Side-chain swaps in a minibinder against a DUF2249 protein

The target is a DUF2249 domain-containing protein from a Gammaproteobacteria bacterium, and the sequence shown may be one domain of it. Its site is a largely helical, nonpolar patch bordered by charged residues.

Target sequence: MSEVIIDVSDLEPPEPLEHILDNLADLPAQHWLRVHHRRDPVPLYRMLQQMGYRWNTDRVDANRFEILIWPADDPDPRTRKPGADAHP

Starting binder, 92 residues: SEEEEELRAYLEEALETAKKLFDDYKEYMEKREDDEESFSEEEFLRLLERVFRVQLKRFAEKIGKDPGGTDEIIDELIDFLIRKVREIIEAQ

The two are predicted to dock like this:
Amino acid sequence: MSEVIIDVSDLEPPEPLEHILDNLADLPAQHWLRVHHRRDPVPLYRMLQQMGYRWNTDRVDANRFEILIWPADDPDPRTRKPGADAHP
Amino acid sequence: SEEEEELRAYLEEALETAKKLFDDYKEYMEKREDDEESFSEEEFLRLLERVFRVQLKRFAEKIGKDPGGTDEIIDELIDFLIRKVREIIEAQ
């Protein structure tokens, strides 16, 4: 029930995808990944689907994207409060 | 064995999806770039190694194996899968 945050906005291809994938390989149980990116990483999405993840991409600005990534079998983190794993 | 059959089916599916990933990645790079020189098979294969690693670690967890204890096996499987993907790409 915790968030891992990475920022790949200053990296050049293919490093953003490499960094995202490395973090997914080491993502702890009950965690999800939030990615700050300069571009919409379109090729990432089929990769996520094949690996069993879901995602939500928000365009915050012309050159600012946030991608939320979580295991498909886990609850959607957007329906949770930060720190909700401490619920009574 | 049942585990062996599950692994074989998983590897076959991984190879099928790898072709789709290749086509998608190549198309994306071509649309983003005016110069075809920016697309690199070697860059794609390095990304694909990472995709396979995520997939195999999740598969190992699903069947109750310790992912840390299976690193050598996972590395060998990735090498095998990458060799097969190279063959598939070259046959196009």

Target L17, L21, M47 and M51 form the middle of the site, with E18, D22 and D26 along one edge and P43, R46 and Q50 along another. The binder lays its second helix across the middle and the acidic edge, and its first helix beside target R46. All structures and binding outcomes here come from computation, not measurement. Each trial alters the parent sequence, meaning the best design so far, and swaps always name binder residues.

Trial 1. What does R50M do in the second helix? Result: Predicted binding is about the same. Methionine gives up the salt bridges to target E18 and D22 but lies against both and keeps touching L21. Packing may make up for the lost charge pairing. The parent sequence stays.

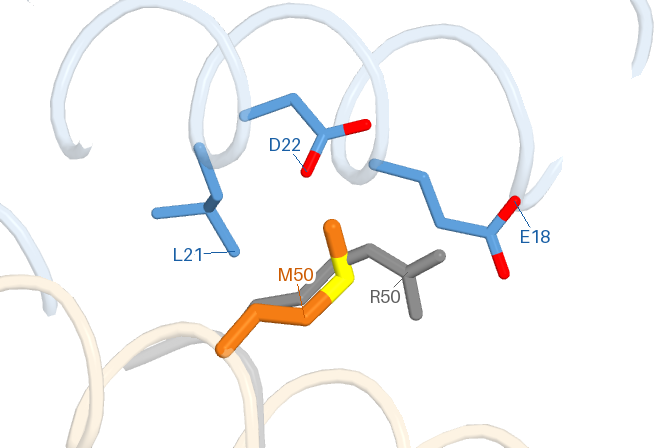
R50M beside target E18, L21 and D22, with the old side chain gray, the new one orange and target residues blue. Each close-up shows one of several predicted models, with close polar atoms joined by dashes; the text follows the consensus of the predictions, so the two can differ.

Trial 2. How does Y25R+E43P+L47R+R50N fare? Result: It is predicted to bind far worse, in a different pose. Binder residue 47 leaves target L17 and M47 to pair with E15 and E18, while residue 25 moves from target P43 to E12 and P13. The new salt bridges probably cannot replace nonpolar packing, and proline may also disturb the second helix.

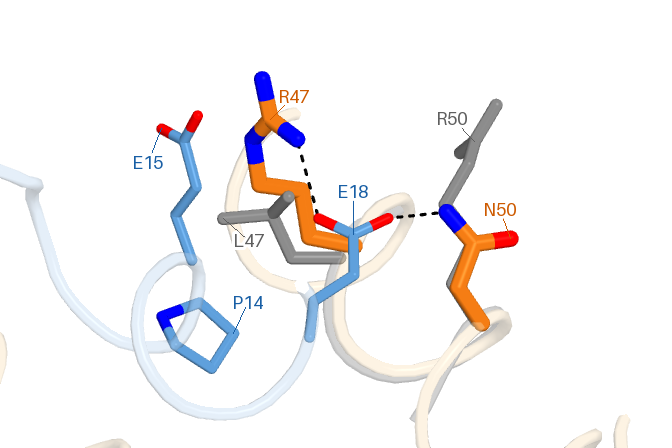
L47R and R50N near target P14, E15 and E18, with the old binder laid onto the new pose.

Trial 3. What follows from R32Y+E43F+L47F+V54Q? Result: These swaps are predicted to impair binding severely. No reliable pose emerges, so there are no new contacts to interpret. Possibly the two phenylalanines crowd the surface near target P14, or glutamine suits the nonpolar patch around target L24 and M51 poorly.

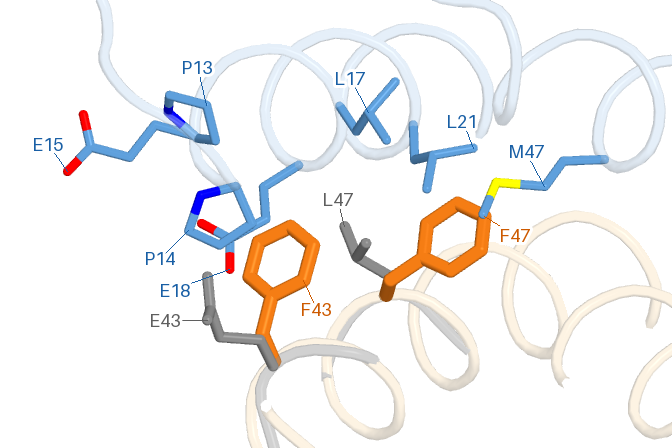
L47F and E43F near target P14, L17, E18 and M47, with the variant laid onto the earlier pose.

Trial 4. What happens with V51F, over the middle of the site? Result: Little change in binding is predicted. Valine touches target L21, M47 and M51; phenylalanine keeps both methionines and trades L21 for Q50. The position seems to accept a larger nonpolar group without benefiting from it.

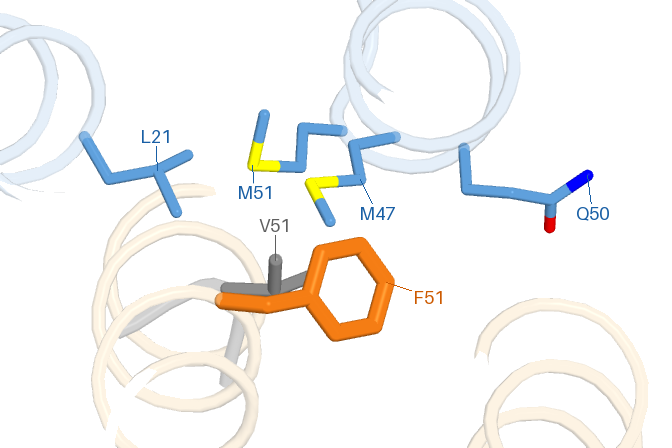
V51F among target L21, M47, Q50 and M51.

Trial 5. What does T17A do in the first helix? Result: The design is predicted to bind better, and it becomes the parent sequence. Both side chains rest against target Q50, so the contacts do not explain the gain. Alanine favors a helix more than the beta-branched threonine does, and its small size may also fit better here.

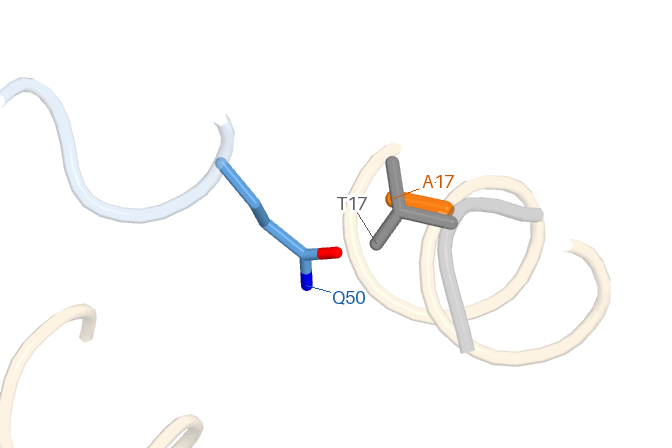
T17A beside target Q50.

Trial 6. Does the charge reversal E61R alter binding? Result: The prediction is essentially unchanged. Neither side chain makes a lasting contact with the target from this spot on the second helix. Binder K57 loses its hydrogen bond to the target A25 backbone at no evident cost, and the swap is not kept.

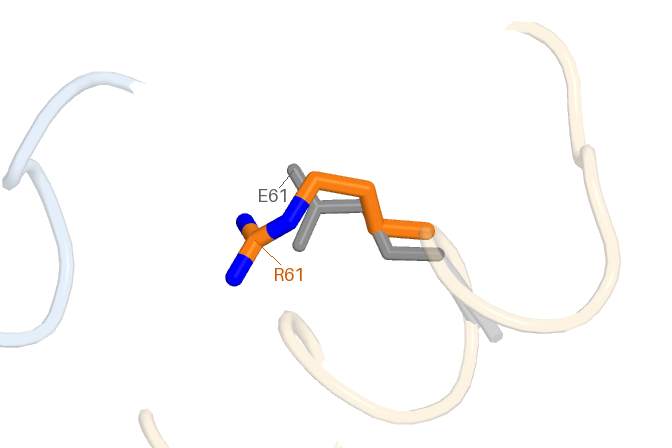
E61R, with no target residue close enough to draw.

Trial 7. What is the effect of A17S+Y28L+L47A+R58F? Result: The variant is predicted to bind much worse, and its pose shifts. Binder A47 still reaches target L17 and M47 but not E18, while binder F58 loses arginine's hold on target Y53 and the M51 backbone. Thinner contact along the second helix plausibly outweighs serine's new hydrogen bond to target Q50.

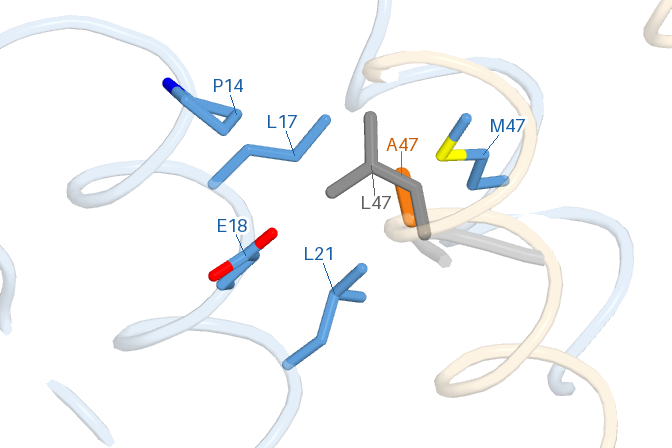
L47A near target L17, E18, L21 and M47.

Trial 8. How does Y28G+L47I+R50K+V54Q compare with the parent sequence? Result: It is predicted to bind worse. In a shifted pose, isoleucine and lysine preserve their predecessors' contacts, but glycine loses target V42 and P43. Glutamine exchanges valine's packing against target L24, A25, M51 and Y53 for a hydrogen bond to the L21 backbone. The lost nonpolar contact is a likely cause.

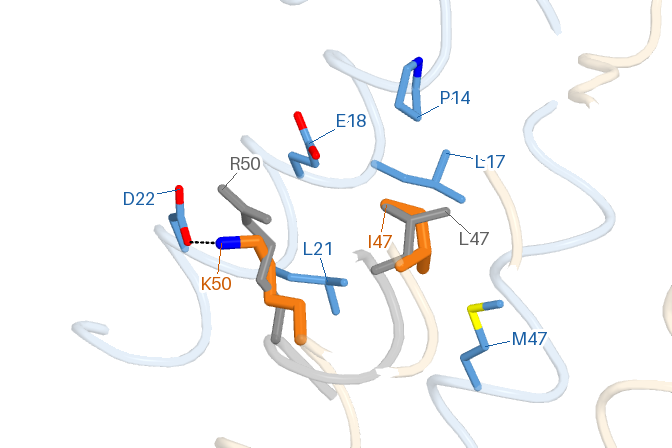
L47I and R50K near target L17, E18, L21, D22 and M47.

Trial 9. What comes of A17L+D24G+Y25S+V51F? Result: This set is predicted to impair binding greatly. Glycine loses the salt bridge to target R46 and only grazes it, serine lets go of target P43, and binder Q55 stops hydrogen bonding to target Q50. Since V51F alone is neutral on the starting design, the first-helix swaps are the likelier cause, perhaps because glycine and serine loosen that helix.

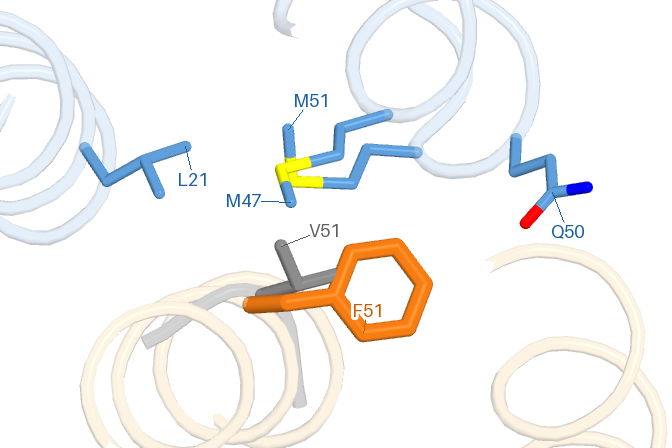
V51F beside target L21, M47, Q50 and M51.

Trial 10. What does D71R do in the third helix? Result: Predicted binding holds level. Neither aspartate nor arginine engages the target, which probably explains why reversing this charge matters so little.

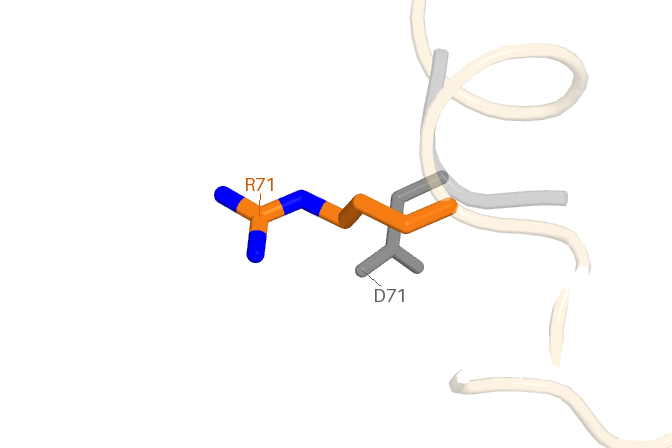
D71R, with no target residue near enough to show.

Trial 11. How does A17N+Y28D+E36K+L47M turn out? Result: It is predicted to bind worse. Methionine retains leucine's contacts and adds target L21, asparagine still touches target Q50, and the loop lysine finds no partner. Aspartate forms a salt bridge with target R46 but abandons V42 and P43, a nonpolar surface that an aromatic ring may cover better.

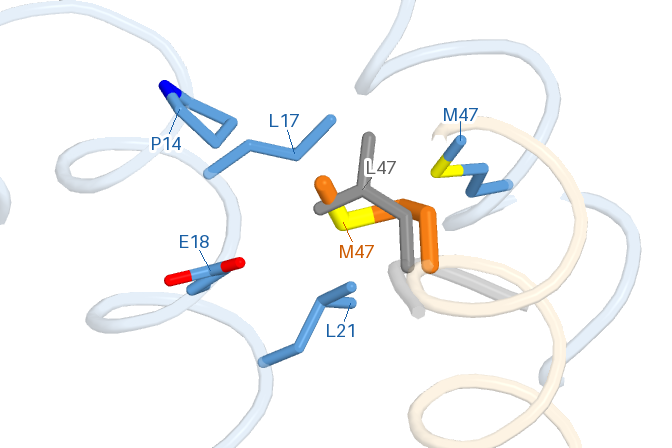
L47M among target L17, E18, L21 and M47.

Trial 12. What happens with Y25A+Y28F+D34N+Q55M? Result: Binding is predicted to stay about the same, so none of the swaps is kept. Alanine loses target P43, but binder F28 stays against that proline and binder F39 joins it. Methionine drops glutamine's hydrogen bonds to target Q50 while still touching M51. Those bonds appear dispensable when nonpolar contact remains.

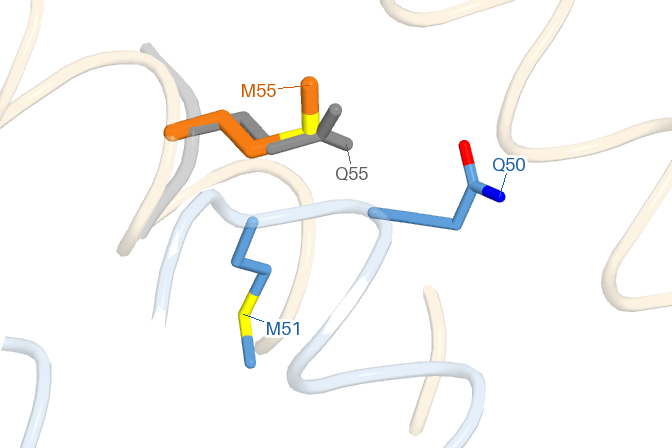
Q55M beside target Q50 and M51.

Trial 13. What is the effect of A17L+L21V+F52N+R58Q? Result: The design is predicted to bind far worse. Binder V21 touches only target M47, whereas leucine also reaches R46 and Q50. Binder Q58 keeps the hydrogen bond to the target M51 backbone but loses Y53. Binder F52 hardly meets the target, so any harm from replacing it may come through the binder's own fold. No single cause is isolated.

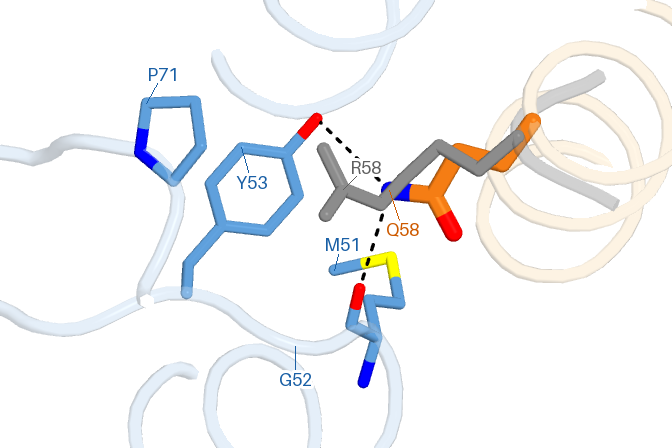
R58Q near target M51, G52, Y53 and P71.

Trial 14. Does E12R in the first helix change anything? Result: It makes no appreciable difference to predicted binding. Neither side chain has a steady partner on the target, and the loss of packing between binder Q55 and target Q50 seems harmless.

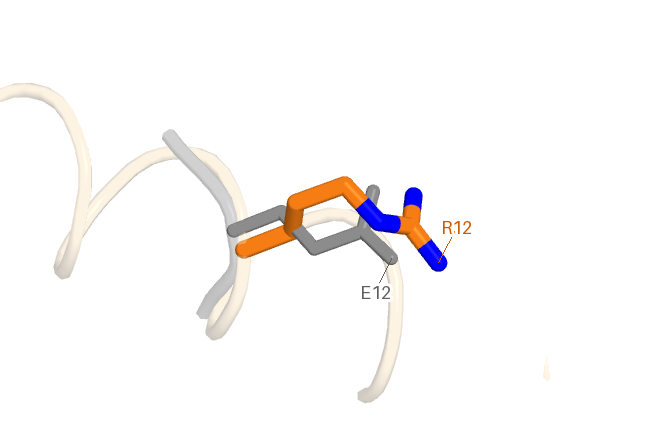
E12R, with no target residue within drawing range.

Trial 15. How does D24A+Q55M+K57R+E61R fare? Result: The combination is predicted to improve binding, and all four swaps join T17A in the parent sequence. Alanine rests against target R46 without the former salt bridge, and methionine touches target M51 without bonding to Q50. Binder R57 keeps lysine's links to target A25 and D26, and binder R61 now hydrogen bonds to the A25 backbone too. Binder F39 gains target P43, and binder L47 gains target L21. Added packing, the new bond and alanine's preference for helices may all contribute. E61R alone is neutral, as is the earlier set containing Q55M, so the credit belongs to the group.

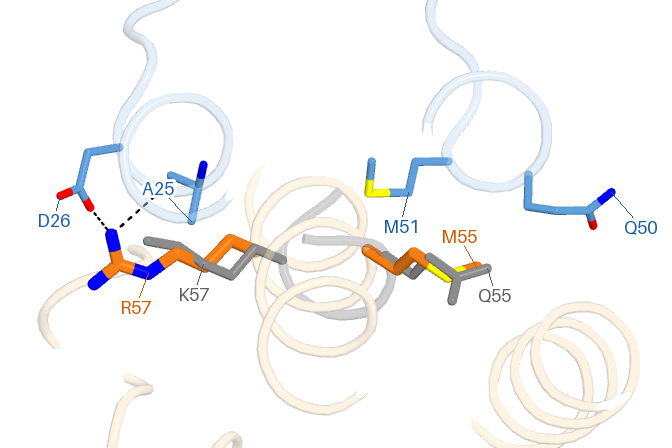
K57R and Q55M near target A25, D26, Q50 and M51.

Trial 16. What does R57H do at the acidic edge? Result: The variant is predicted to bind about as well as the parent sequence, which stays. Histidine keeps the packing and backbone hydrogen bond at target A25 but loses the salt bridge to D26, suggesting that this charge pair adds little.

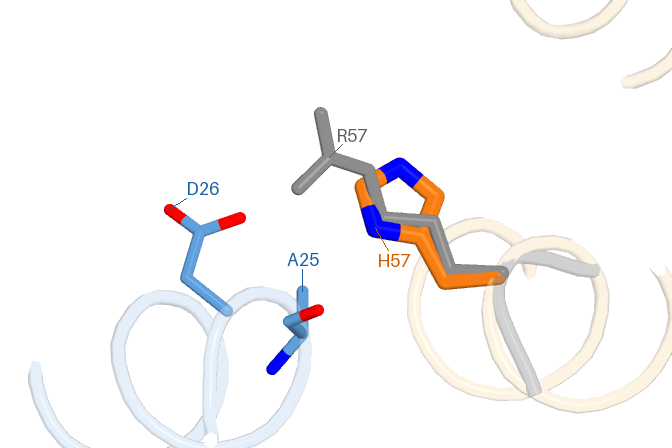
R57H beside target A25 and D26.

Trial 17. What happens when R57K restores the original lysine? Result: Predicted binding is again level, and arginine is retained. Lysine keeps the salt bridge to target D26 and the packing against A25, but not the backbone hydrogen bond. Taken with the histidine variant, this suggests that either polar link can be spared.

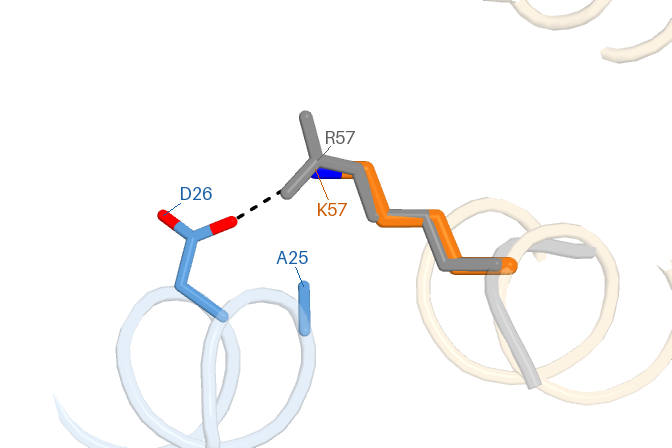
R57K beside target A25 and D26.

The best design overall carries T17A+D24A+Q55M+K57R+E61R. It is predicted to bind better than the start, with a confidently modelled interface.

Final sequence: SEEEEELRAYLEEALEAAKKLFDAYKEYMEKREDDEESFSEEEFLRLLERVFRVMLRRFARKIGKDPGGTDEIIDELIDFLIRKVREIIEAQ

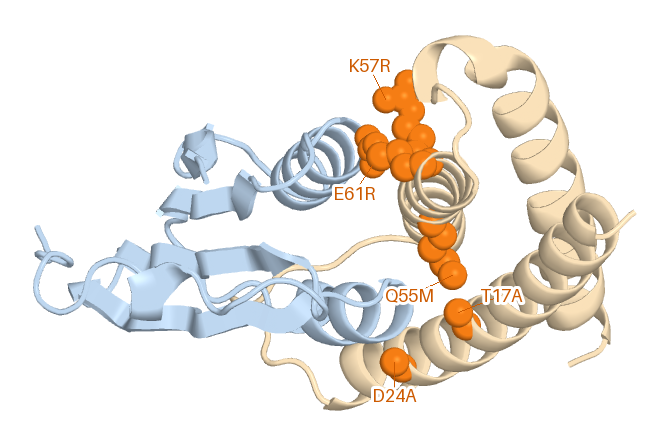
The final complex, with the target pale blue, the binder pale orange and side chains that differ from the start as orange spheres.

The predictions favor a nonpolar stripe on the binder's second helix, where L47, V51, V54 and M55 cover target L17, L21, L24, M47 and M51. Binder position 51 also accepts phenylalanine. Beside the stripe, they favor binder L21 against target R46, M47 and Q50, an aromatic ring at binder 28 over target P43, and binder R58 reaching target Y53 and the neighboring backbone. Alanine at binder 17 is the only gain traced to one swap; A24, M55 and R61 are supported as part of a group. Binder positions 50 and 57 tolerate losing their salt bridges when the replacement still lies against the target.

The predictions disfavor sets that replace binder L47 or R58, put glutamine at 54, shorten L21, remove the ring at 28, enlarge A17 or bring glycine into the first helix. These warnings come from combined swaps, so the share of each is uncertain. Adding positive charge where it meets no target residue brings no predicted benefit.